# Substitutions in a nanobody against a Bacteroidota methyltransferase

The target was methyltransferase type 11 from Bacteroidota, possibly a single domain of it.

Target sequence: MKTVEIFKTDVRDEKNACKIIKFLLAKYNNVYKINFDLEDEDNILRVEANRTEIKIRDIIQTVVGLGYRCERIK

Starting nanobody, numbered sequentially along the chain: QVQLQESGGGLVQPGGSLRLSCAASGTIVSDNVMGWYRQAPGKERELVASIFPDGLTNYAESVEGRFTISRDNVKNTLYLQMNSLKPEDTAMYYCRDGLTDSWGQGTQVTVSS

Predicted complex (target, then binder):
Amino acid sequence: MKTVEIFKTDVRDEKNACKIIKFLLAKYNNVYKINFDLEDEDNILRVEANRTEIKIRDIIQTVVGLGYRCERIK
Amino acid sequence: QVQLQESGGGLVQPGGSLRLSCAASGTIVSDNVMGWYRQAPGKERELVASIFPDGLTNYAESVEGRFTISRDNVKNTLYLQMNSLKPEDTAMYYCRDGLTDSWGQGTQVTVSS
């Protein structure tokens, strides 16, 4: 069973998006599939997990702790 | 309700040091990402340093190697040690609980000869 969570962010460029993805993958031991859609006006962060729960609160804290805004949307 | 109170700001000469403190209540500093932000006149508020629940830290490039974020979980207090201060560090410094989006009132740091 796959689960997907979507977050609105203020990440504006691919360089910073790549750094955030690398940080999140390292922090969560590569259990998530993570990408940004920076062409979306909300600078969407998409997190996908297979057969595991997405730690939404932890993801938000991580993105905020890196200096960006992050809010779950559904 | 979360309350954050900063202290330790002041006037200091270039090259000097200050230690900022943020006493927290209504939250546990080791449970949430905690951060120091600063805002200079006419500028947007910017992240200076953050500490994650697991103890990892993150710093703005402009302060890396000079500033150290830490916490005392017994006193429930967040710290920012600021060394080798420059005039460019002059700003109001704010403590933030990143999970609850709670802010302190700020403490002024002025670096001037």

Every structure and outcome described here was computed, and none rests on a binding measurement.

## Step 1: F52→L

The first substitution was F52→L in the nanobody's CDR2, where the phenylalanine had rested against target F23, T62 and G65. Predicted binding became far stronger, and this design became the reference, the best so far and the basis for further changes.

L52 packed against target Q61 and T62. CDR1 gained contacts too: D31 made a backbone hydrogen bond to target Q61, N32 hydrogen-bonded to R57, and V33 reached V64. The smaller hydrophobic side chain probably let the neighbouring loop settle closer to the target helix.

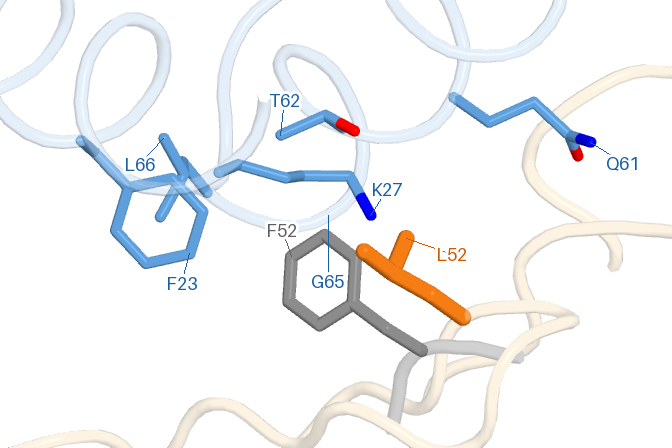
F52→L, with the old side chain in gray, the new one in orange, and target residues including F23, Q61, T62 and G65 in blue. The close-ups each come from a single predicted structure, whose polar contacts are dashed; the text counts only contacts that most of the models share.

## Step 2: D31→W

D31→W put a large aromatic group on a CDR1 residue that had a backbone hydrogen bond to target Q61. The design ranked about the same, so the reference kept D31.

W31 retained that bond and added a backbone bond to target R57. A position that works through its main chain may care little about its side chain.

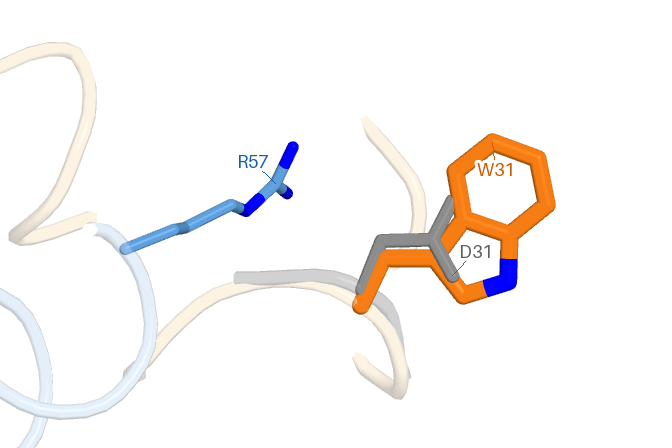
D31→W beside target R57.

## Step 3: V33→F

V33→F enlarged a CDR1 residue that lay against target Q61 and V64 and had a backbone hydrogen bond to Q61. The result was a large predicted loss, and V33 stayed.

The variant could not be placed reliably on the target, leaving no contacts to interpret. Most likely the ring needed more room than this close approach to the helix allowed.

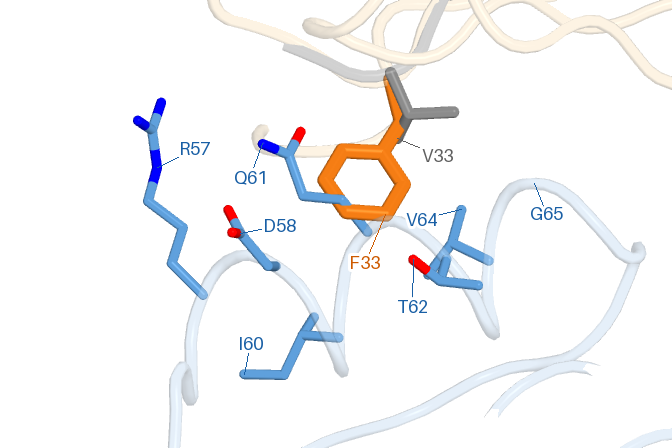
V33→F laid onto the earlier design's pose, near target I60, Q61 and V64.

## Step 4: L52→F/G98→V/L99→D

L52→F/G98→V/L99→D restored the original phenylalanine and altered CDR3. In the reference, L52 touched target Q61 and T62, G98 grazed V64, and L99 leaned on R57 and Q61. The combination ranked far worse and was dropped.

No dependable binding mode emerged. Undoing step 1 plausibly contributed, as might crowding at position 98 or a charge replacing the hydrophobic L99, but these effects could not be separated.

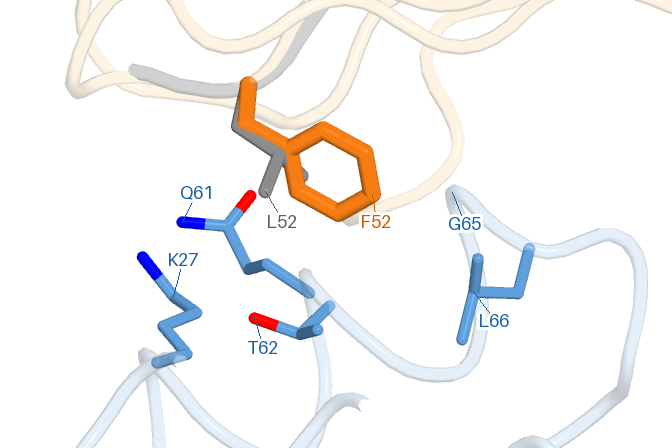
L52→F superimposed on the earlier pose, with target K27, Q61, T62 and G65.

## Step 5: G98→F

G98→F gave a bulky side chain to the CDR3 glycine that only brushed target V64. Predicted binding was far weaker, and the glycine was retained.

The nanobody's placement became uncertain. Glycine's faint contact need not have meant a cavity waiting to be filled: there may have been no space, or the loop may have needed glycine's backbone freedom.

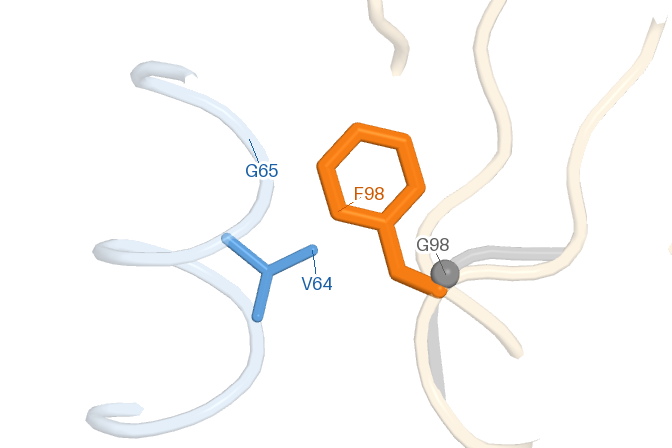
G98→F laid onto the earlier pose, next to target V64 and G65.

## Step 6: S50→R

S50→R replaced a CDR2 serine that sat against target G65 and hydrogen-bonded to its backbone. This design ranked far below the reference and was set aside.

It had no convincing docked arrangement. A target glycine leaves its main chain accessible to a short polar group, and arginine was probably too long for so close a fit.

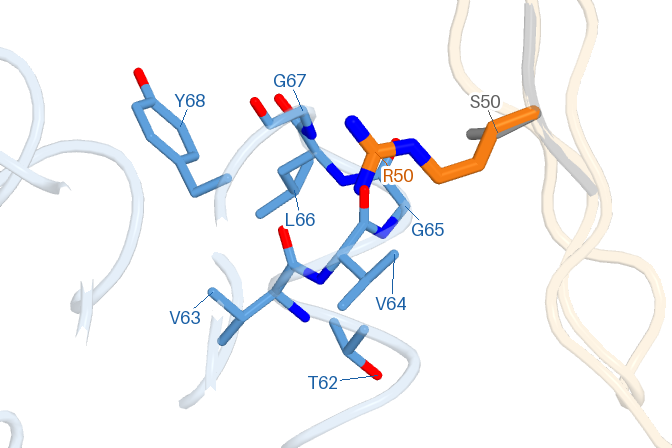
S50→R overlaid on the earlier pose, with target V64, G65, L66 and G67.

## Step 7: V33→N

With V33→N, the valine lying on target Q61 and V64 became a polar residue of similar size. A large predicted loss followed, leaving the reference unchanged.

The complex could not be modelled with confidence. Taken with step 3, this suggested that position 33 needed both compactness and a nonpolar surface, since an amide is costly to bury without hydrogen-bond partners.

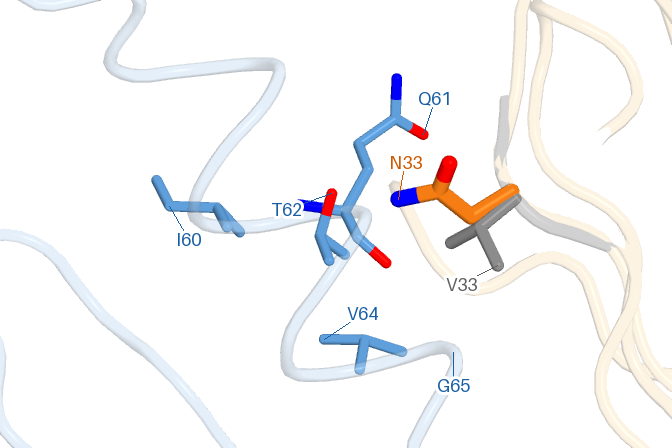
V33→N laid onto the earlier pose, near target Q61, V64 and G65.

## Step 8: L52→E

L52→E introduced a negative charge where leucine had contacted target Q61 and T62. Predicted binding weakened greatly, so L52 remained.

The new contacts looked attractive: E52 formed a salt bridge with target K27, and both packed against and hydrogen-bonded to T62. They did not account for the outcome. Lost packing on Q61, the cost of desolvating a carboxylate, or competition with the nanobody's D54 for K27 may have outweighed them.

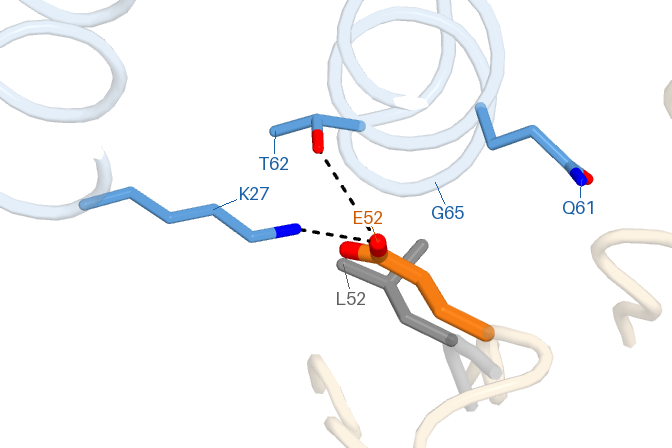
L52→E among target K27, Q61, T62 and G65.

## Step 9: L52→P

L52→P exchanged the same leucine, on target Q61 and T62, for proline. The variant ranked far worse and was not kept.

Its position on the target was unresolved. Proline restricts the backbone and lacks an amide hydrogen, so it may have distorted CDR2 while also giving up leucine's reach.

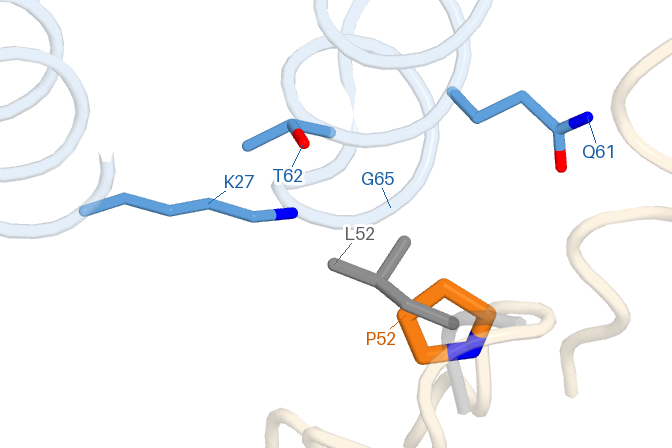
L52→P with target K27, Q61, T62 and G65.

## Step 10: N32→A/V33→F/L52→A

N32→A/V33→F/L52→A changed CDR1 and CDR2 together. N32 had hydrogen-bonded to target R57, V33 had engaged Q61 and V64, and L52 had touched Q61 and T62. Predicted binding was weaker, and the reference stood.

The nanobody adopted a different pose. F33 now met target N16, K19, L66 and Y68, A52 lay against G67 and Y68, and A32 had no persistent partner. The substitutions together presumably disfavored the original fit, so this was no evidence that phenylalanine could occupy the valine's old site.

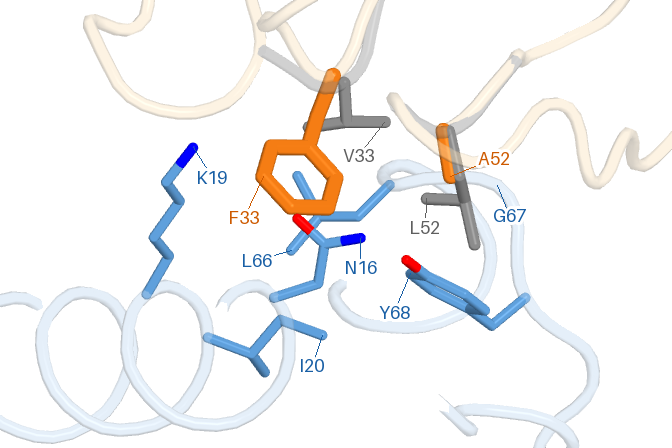
V33→F/L52→A, with the old binder laid onto the new pose, near target N16, K19, L66, G67 and Y68.

## Step 11: N58→F

N58→F placed an aromatic ring in CDR2, where asparagine had hydrogen-bonded to the backbone of target G65. This brought a predicted gain, and the new reference carried both L52 and F58.

F58 gave up the hydrogen bond and spread across target F23, G65 and L66. Covering that hydrophobic patch was probably worth more than a polar bond that water could also supply.

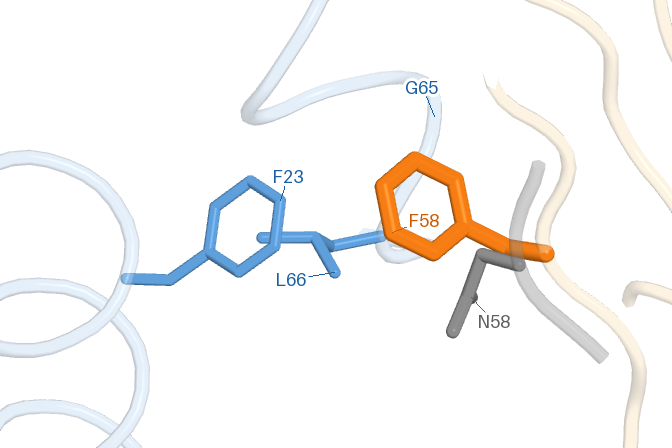
N58→F beside target F23, G65 and L66.

## Step 12: D31→E/N32→H/L56→I

Next came D31→E/N32→H/L56→I. In the current reference, D31 had backbone hydrogen bonds to target R57 and Q61, N32 bonded to R57, and L56 in CDR2 rested on F23. The design ranked better, and all three substitutions were carried forward.

The contacts changed little. E31 kept the backbone bond to target Q61 but not to R57, H32 bonded to R57, and I56 stayed on F23. Nothing there clearly explained the improvement, and no single substitution could be credited.

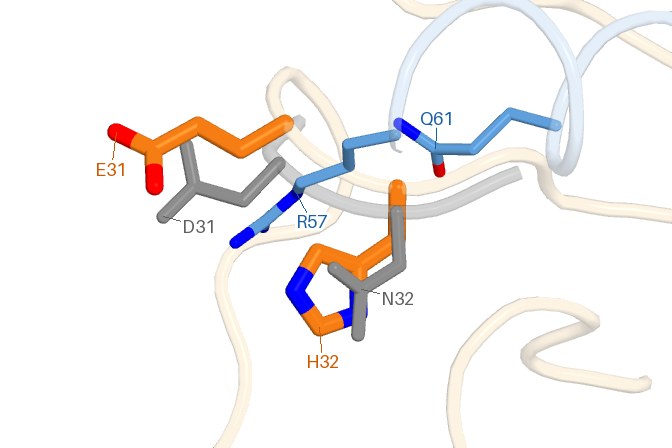
D31→E/N32→H with target R57 and Q61.

## Step 13: I56→L/F58→N/L99→Y

I56→L/F58→N/L99→Y reverted two CDR2 positions and enlarged one in CDR3. I56 had touched target F23, F58 had covered F23, G65 and L66, and L99 had lain along R57 and Q61. The outcome was a predicted loss, and none of the changes was adopted.

L56 scarcely reached target F23, and N58 returned to its bond with the G65 backbone. Y99 kept leucine's partners and added I60. Uncovering the F23 patch was a plausible cause, consistent with step 11, although the tyrosine's own effect remained unknown.

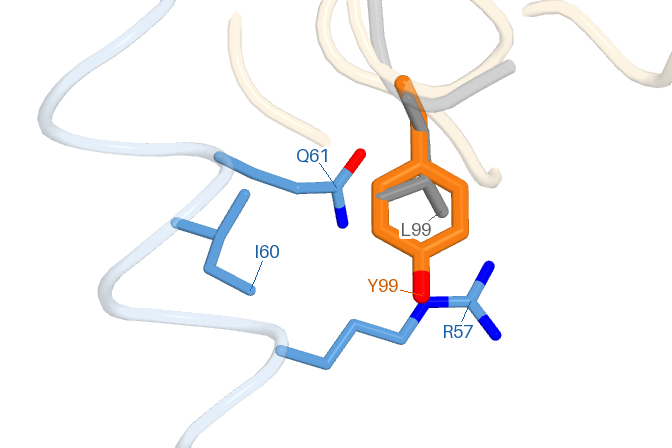
L99→Y alongside target R57, I60 and Q61.

## Step 14: E31→G/S50→I/G98→A

E31→G/S50→I/G98→A involved all three CDRs. E31 had a backbone bond to target Q61, S50 was hydrogen-bonded and packed to G65, and G98 lightly touched V64. Predicted binding fell sharply, so the reference was retained.

No trustworthy pose was found. Added bulk at positions 50 and 98 echoed steps 5 and 6, and glycine might have loosened CDR1, but the responsibility could not be assigned.

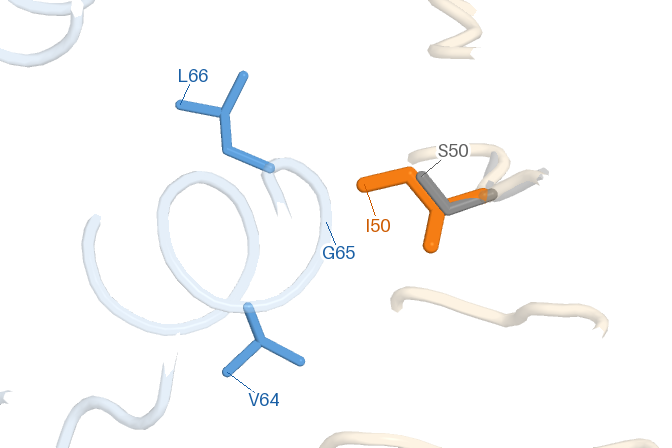
S50→I overlaid on the earlier pose, with target V64, G65 and L66.

## Step 15: F58→Y

F58→Y added a hydroxyl to the ring that covered target F23, G65 and L66. It ranked worse, and F58 stayed.

Y58 packed only against target L66, and the nanobody's I56 also lost its contact with F23. The polar tip probably suited this hydrophobic patch poorly, shifting the ring and disturbing its neighbour.

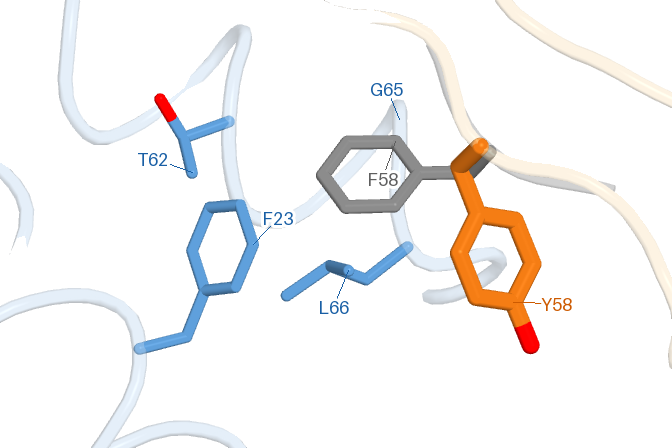
F58→Y near target F23, T62, G65 and L66.

## Step 16: S50→P

S50→P removed the hydroxyl from the residue that sat on target G65 and bonded to its backbone. The predicted loss was large, and serine was kept.

P50 still touched target G65, but the hydrogen bond was gone, as was the contact between the nanobody's F58 and G65. Every replacement tried here lacked serine's short hydroxyl, suggesting that it mattered, although proline could also have bent the local backbone.

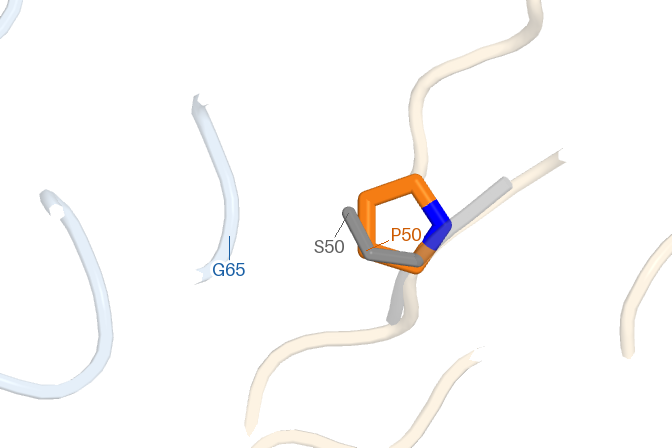
S50→P beside target G65.

## The resulting design

The best design overall came from step 12. It carried D31→E/N32→H/F52→L/L56→I/N58→F, ranked far better than the starting nanobody, and had a confidently predicted interface.

Final sequence: QVQLQESGGGLVQPGGSLRLSCAASGTIVSEHVMGWYRQAPGKERELVASILPDGITFYAESVEGRFTISRDNVKNTLYLQMNSLKPEDTAMYYCRDGLTDSWGQGTQVTVSS

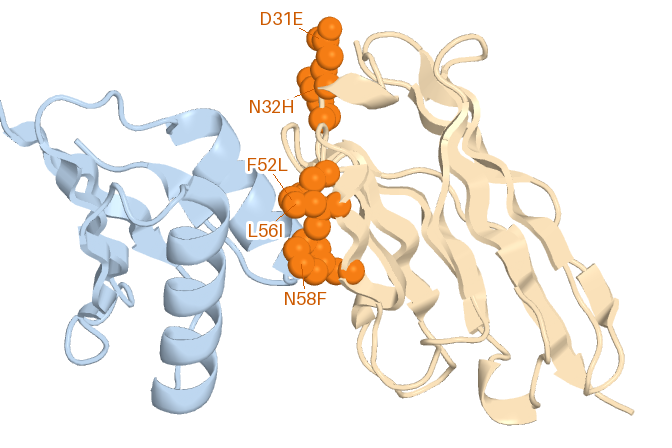
The whole final complex, with the target in pale blue, the binder in pale orange, and side chains that differ from the start as orange spheres.

## What this target wants from a binder

The predictions favored a close fit along the target helix from R57 to L66, with compact side chains at the centre. On the nanobody, that meant valine at 33 against target Q61 and V64, serine at 50 bonding to the G65 backbone, and leucine at 52 against T62. The target's F23 and L66 patch favored hydrophobic cover, supplied by phenylalanine at 58, with I56 alongside on F23.

Around this centre, nanobody H32 hydrogen-bonded to target R57, L99 packed against R57 and Q61, P53 touched Q61, and D54 paired with K27, though none of these positions was varied alone. Position 31 bonded through its backbone and appeared tolerant of different side chains.

The predictions argued against a bulky or polar residue at 33, arginine or proline at 50, phenylalanine, glutamate or proline at 52, a ring hydroxyl at 58, and a large side chain in place of G98. They favored preserving the snug central fit over adding bulk or charge to it, even when the addition brought a new salt bridge.